User: The target is a HEPN domain-containing protein: MQEETKLWLKQAEENFKAAKTMFDGHRYSFTCFMCQQTLEVIFKATIIEFTKSRHPRIHDLGRLYEMTTLPSERIDRQFLEKTTQHFFLVRYPDMVRAKYDRELAEKTFLKTKEILKWIEKEIIERSSK
The starting minibinder is: EDDEVDEKLFKGLGAYTEARAKDDEKGAKAAAEKIIKILEEYGQKNGAADFKTLMLEILKAIGFSEEEEDEDDN

The predicted pose of the binder on its target:
């Protein structure tokens, strides 16, 4: 495993811990935002490790996932599309008031956790071959 | 009340994100300072220091994800 990949993995775990802290504090918009940041970073780590390529500066999780060379059917593409939208809180902050409740945040958080753990396992297993 | 504060924080994070995308260090610093002032003004349920620390981690996360385009920043 490349040293740069290790830095990105650590950042993904820190983003995920921030998402949990925000969820526990009932900050559901920040929960979802940090879930997007978690997946963005773990996909970029995967691109670096598996393709030895630079990743683009984008926030579109579906496009990043395609670039990872991970199995294309493992992650629900509609989930990635919806989760990408949480980044746009930085452009449309009034979305905080209308769209973020506990149910959305919990579903997003749990799916993000599942994806994060799966990808970490994939990176470790491939880097040991 | 929390929604009003969070809306203001996301507005500040928007300015920060835009500055980082343009490699505008002065703009990024100014946006971060505004976020800190919001936190100081409104206080937080978890304590101002705890929420400030977490917001600084969010700023770090955004800055990290905006890297990797430059090989020679000098």
């Amino acid at each position: 495993m490349q040293e740069e990949t290790k830095l990105w993995l650590k950042q993904a775990e820190e983003n995920f811990k921030a998402a949990k802290t925000m969820f526990d504090g009932h900050r559901y918009s920040f929960t979802c935002f940090m879930c997007q940041q978690t997946l963005e970073v773990i996909f970029k780590a995967t691109i670096i490790e598996f393709t030895k390529s630079r990743h683009p500066r984008i926030h579109d999780l579906g496009r990043l996932y395609e670039m990872t060379t991970l199995p294309s059917e493992r992650i629900d593409r509609q989930f990635l599309e919806k989760t990408t939208q949480h980044f746009f809180l930085v452009r449309y902050p009034d979305m905080v008031r209308a769209k973020y409740d506990r149910e959305l945040a919990e579903k997003t958080f749990l799916k993000t956790k599942e994806i994060l753990k799966w990808i970490e396992k994939e990176i470790i297993e491939r880097s040991s071959k | 009340e929390d929604d009003e504060v969070d809306e203001k924080l996301f507005k500040g994070l928007g300015a920060y994100t835009e500055a980082r995308a343009k490699d505008d260090e002065k703009g990024a610093k100014a946006a971060a300072e505004k976020i800190i002032k919001i936190l100081e003004e409104y206080g937080q349920k978890n304590g101002a220091a705890d929420f400030k620390t977490l917001m600084l981690e969010i700023l770090k996360a955004i800055g990290f994800s905006e890297e990797e385009e430059d090989e020679d920043d000098n």
All structures and effects here come from computation rather than experiment.

Could the binder changes F10Y, K60W and E66I weaken the interaction with the target?

Expert: Unlikely; predicted binding stays similar. Y10 keeps the old ring's contacts and adds hydrogen bonds to target S29 and F30. W60 trades a salt bridge with target E14 for a hydrogen bond to Q11, while I66 loses hydrogen bonds to target R57 and H59. Gains and losses may cancel.

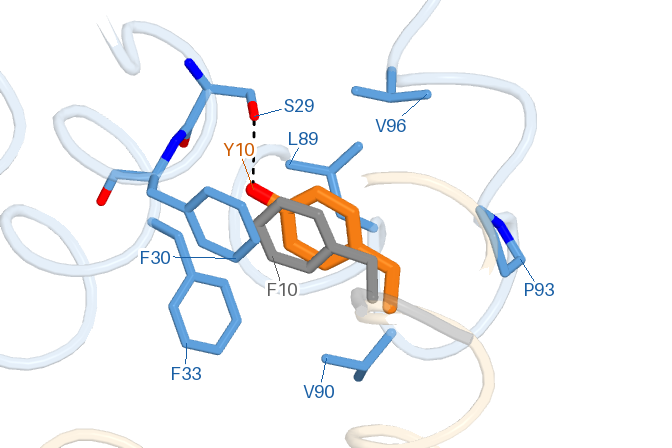
F10Y near target S29, F30 and P93, with the old side chain gray, the new one orange and target residues blue. Only one of the repeated predictions is pictured each time, with dashes for its possible hydrogen bonds; the text goes by what most predictions agree on, which may be fewer bonds.

User: Would Q44R, I58K and E67P strengthen the binder's grip?

Expert: No, the predicted grip weakens. Binder I58 rests against target F30 and M34, whereas K58 meets target A18 and T21, and the binder shifts. A charge probably suits this hydrophobic patch poorly, though R44 and P67, both lacking steady target contact, could contribute.

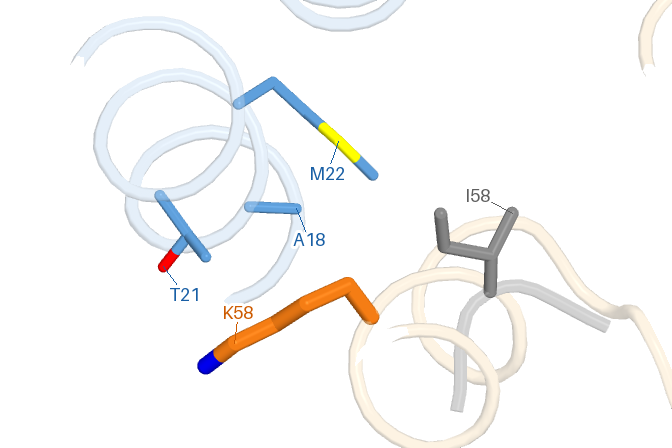
I58K near target A18, T21 and M22, with the old binder overlaid on the new placement.

User: How do E7N, F10Y and E67W look for binding?

Expert: Very poor; predicted binding deteriorates sharply, leaving no reliable bound arrangement. Neutral N7 cannot keep E7's salt bridge with target R97, but that loss cannot be separated from the other changes.

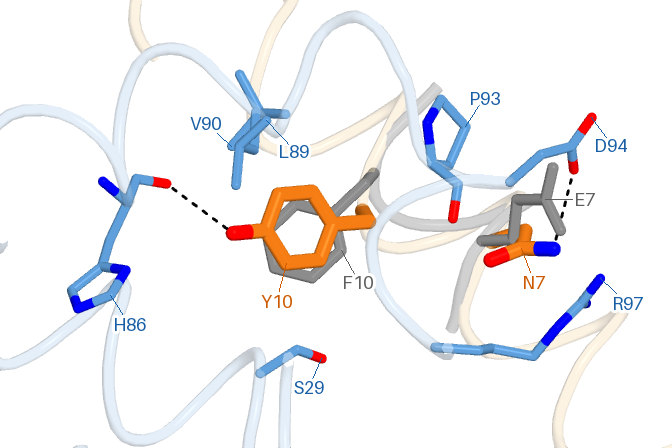
F10Y and E7N near target S29, P93 and R97.

User: If the binder carried D3L, Q44V and E66D, would binding get stronger?

Expert: No, it is expected to stay about the same. L3 loosens contact with target V96, and V44 only grazes target R27. D66 keeps the backbone hydrogen bond to target R57, loses the bond to H59 and sits near the target's like-charged E40. A new hydrogen bond from binder S65 to that glutamate may compensate.

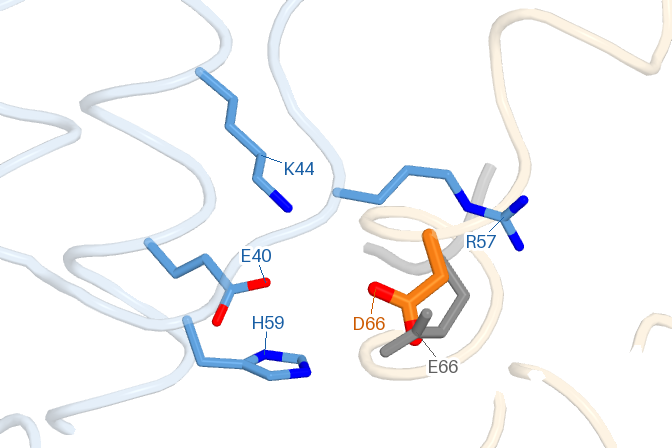
E66D near target E40, R57 and H59.

User: If I62V were made, would binding suffer?

Expert: No, it is predicted to hold steady. Both side chains lean on target F33 from helix 3, so the extra carbon seems dispensable.

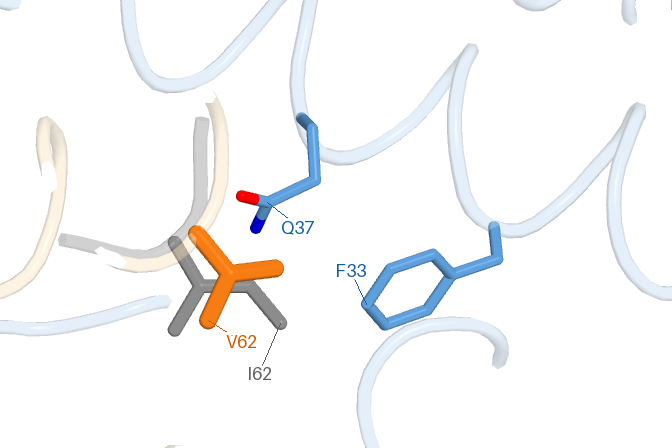
I62V beside target F33 and Q37.

User: Could D6P weaken the interaction?

Expert: Yes, a large weakening is predicted, with no dependable placement. Binder D6 touches target F30 and forms a salt bridge with target R27. Proline removes the charge and, lacking a backbone NH, may also distort helix 1.

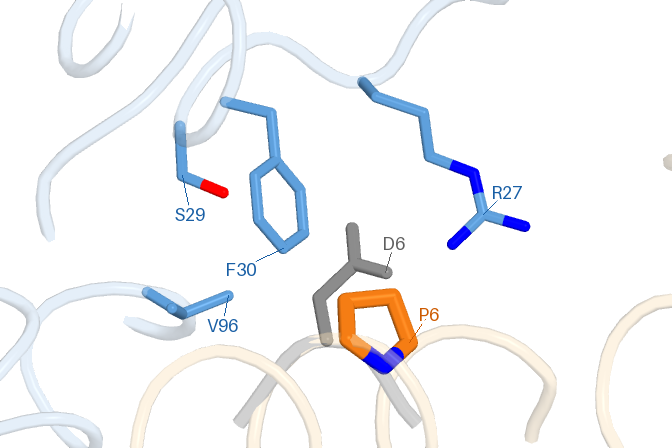
D6P overlaid on the earlier placement, near target R27 and F30.

User: Would F64K strengthen the grip?

Expert: No, modelled binding stays roughly where it was. Binder F64 lies against target L7, W8 and Q11. Lysine keeps the latter two contacts, perhaps through its long hydrocarbon stem.

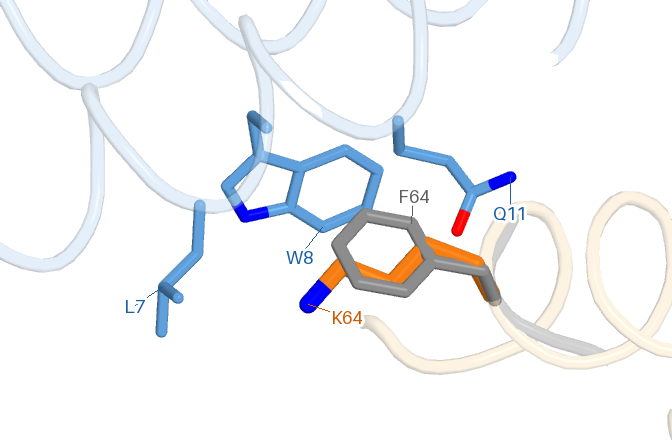
F64K beside target L7, W8 and Q11.

User: How do D6G, K11L and E71L look?

Expert: Poor; computed binding falls steeply, and the new contacts are uncertain. The binder gives up salt bridges from D6 to target R27 and from E71 to target R54, and replaces K11, which touches target P93. Lost charge pairing and a more flexible helix 1 are plausible causes.

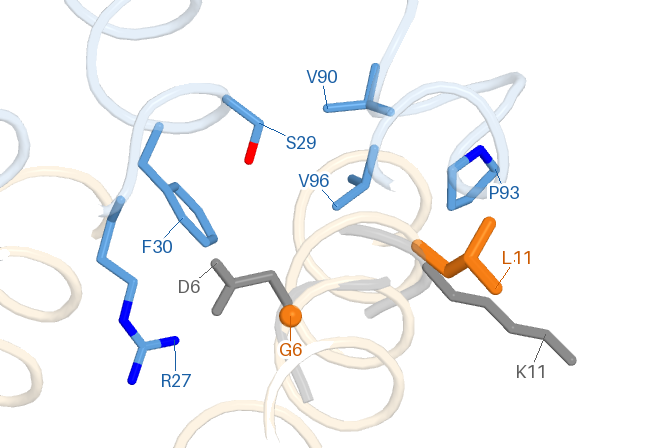
D6G and K11L overlaid on the earlier placement, near target R27, F30 and P93.

User: With D3E, L13M and A21R, would binding get stronger?

Expert: No, it is predicted to weaken greatly, with no trustworthy complex. Originally, these helix 1 positions respectively touch target V96, touch F30 and skim R57. Binder R21 might repel that arginine, but the contacts do not settle the cause.

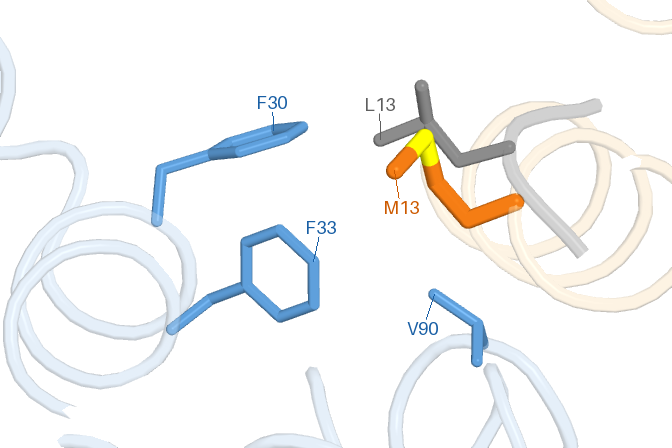
L13M overlaid on the earlier placement, near target F30, F33 and V90.

User: If L9M, L54V and A61G were made, would binding suffer?

Expert: No, it is expected to hold steady. M9 still meets target F30, and V54 still covers target A18, T21 and M22, both staying hydrophobic. G61 sheds faint contacts with target M34 and Q37.

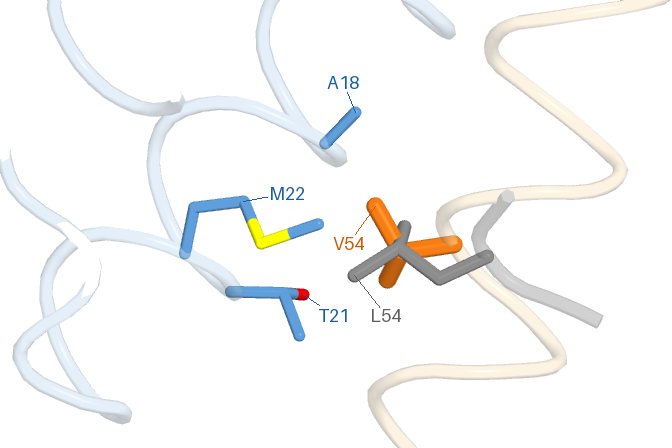
L54V beside target A18, T21 and M22.

User: Could N46D weaken the interaction?

Expert: Unlikely; the prediction stays similar. Neither residue at this helix 2 position steadily contacts the target, which probably explains why the added charge matters little.

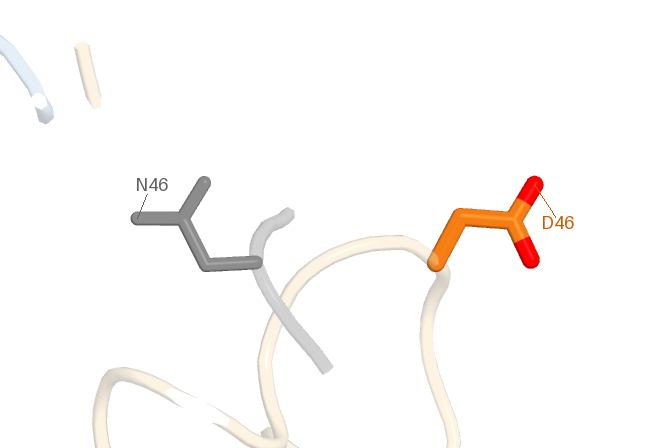
N46D, with the old binder overlaid on the new placement and no target residue close enough to draw.

User: Would F10P, S65N and D70E strengthen the grip?

Expert: No, the modelled grip is far weaker, and the binder finds no convincing position. Its F10 nestles among target S29, F30, F33, L89, P93 and V96; proline removes the ring and may kink the helix. The other changes could matter too, since S65 has a backbone hydrogen bond to target K44 and D70 brushes target R54.

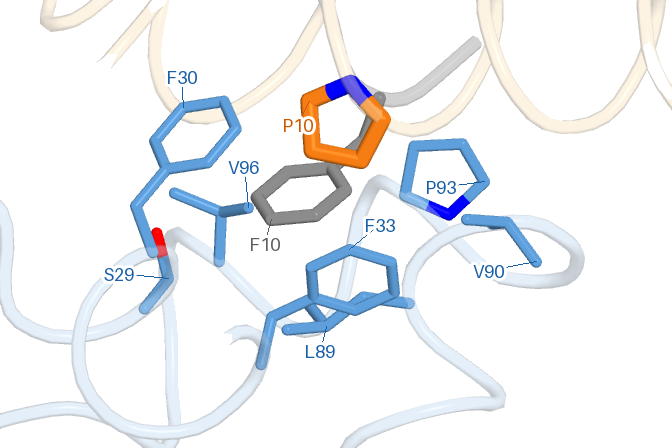
F10P overlaid on the earlier placement, near target F30, F33 and P93.

User: How does F10L alone look?

Expert: Very poor; predicted binding drops sharply, without a reliable complex. Leucine is hydrophobic and suits helices, so this pocket apparently needs the size or flat shape of the ring.

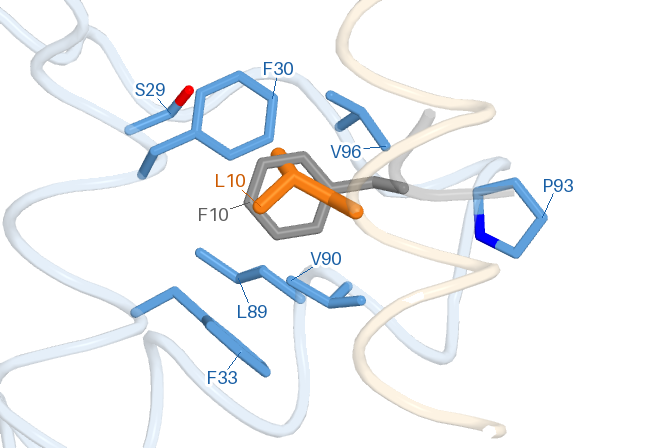
F10L among target F30, F33, L89 and P93.

User: If the binder carried only A61G, would binding get stronger?

Expert: Yes, it is predicted to, and A61G enters the working design. In helix 3, G61 still grazes target Q11 and N15 but no longer M34 or Q37, while binder I58 loses contact with target F30. These contacts do not explain the gain, which is absent when L9M and L54V accompany the change.

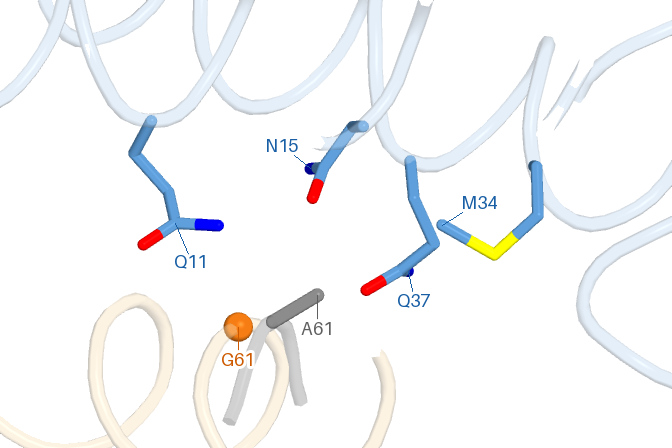
A61G near target Q11, N15, M34 and Q37.

User: If F10Y were added to that working design, would binding suffer?

Expert: Yes, predicted binding suffers badly, with no dependable placement. The added hydroxyl may be hard to fit into the largely hydrophobic pocket that binder F10 fills. Tyrosine is tolerated alongside K60W and E66I in the starting design, however, so its cost seems to depend on context.

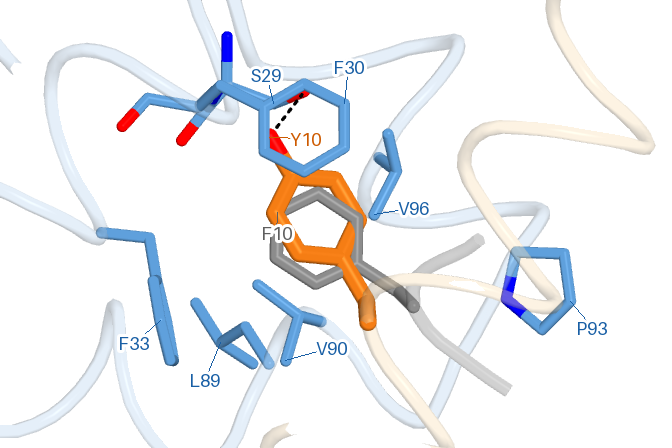
F10Y among target S29, F30, F33 and L89.

User: Could E7M, T17I and E66M weaken the interaction?

Expert: Unlikely; they are predicted to strengthen it, and all join the working design. M7 gives up the salt bridge with target R97 but lies along target V96 and R97 as well as P93 and D94. Where T17 only skims target F87, I17 sits against both F87 and V90. M66 keeps the backbone hydrogen bond to target R57. Broader hydrophobic contact plausibly helps, though no change is tested alone.

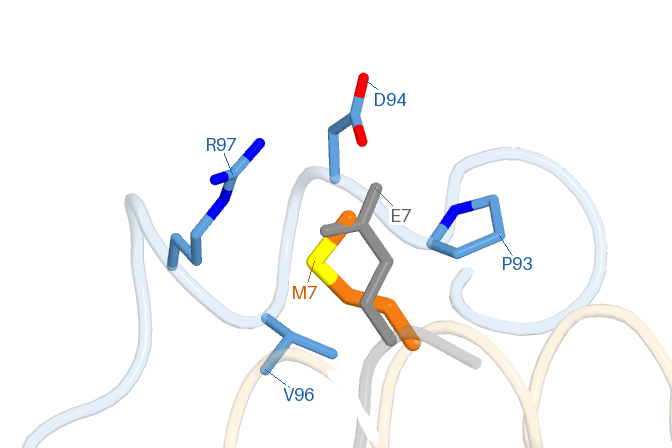
E7M beside target P93, D94, V96 and R97.

User: Which design is best overall?

Expert: The one carrying E7M, T17I, A61G and E66M: EDDEVDMKLFKGLGAYIEARAKDDEKGAKAAAEKIIKILEEYGQKNGAADFKTLMLEILKGIGFSMEEEDEDDN
It is predicted to bind far better than the start, with a confidently modelled interface.

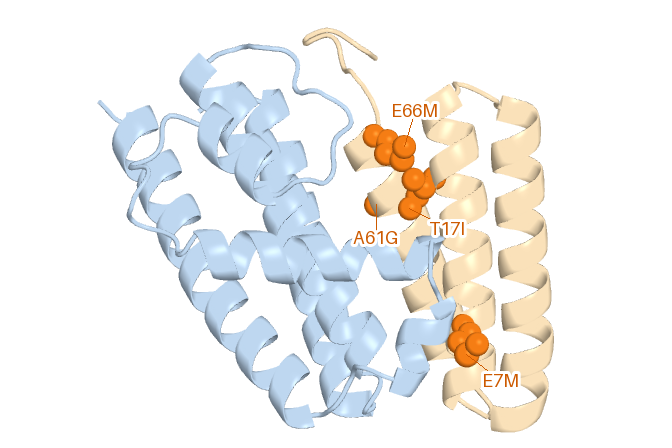
The final complex, with the target pale blue, the binder pale orange and changed side chains as orange spheres.

User: What does this target want from a binder?

Expert: The predictions favor a hydrophobic face on helix 1, centred on phenylalanine at 10 in the pocket around target F30, F33 and P93, with an acidic D6 pairing with target R27. They also favor M7 and I17, introduced together with M66, covering the target's surface from F87 to R97.

On helix 3, they favor glycine at 61 and nonpolar side chains at 54, 58 and 62, facing target A18, M22, F33 and M34. Valine is tolerated at binder position 62 and lysine at 64.

They argue against proline in helix 1, losing the binder's D6 or replacing its F10, even conservatively. More tentatively, since the evidence comes from combined changes, they discourage lysine at 58 and arginine at 21.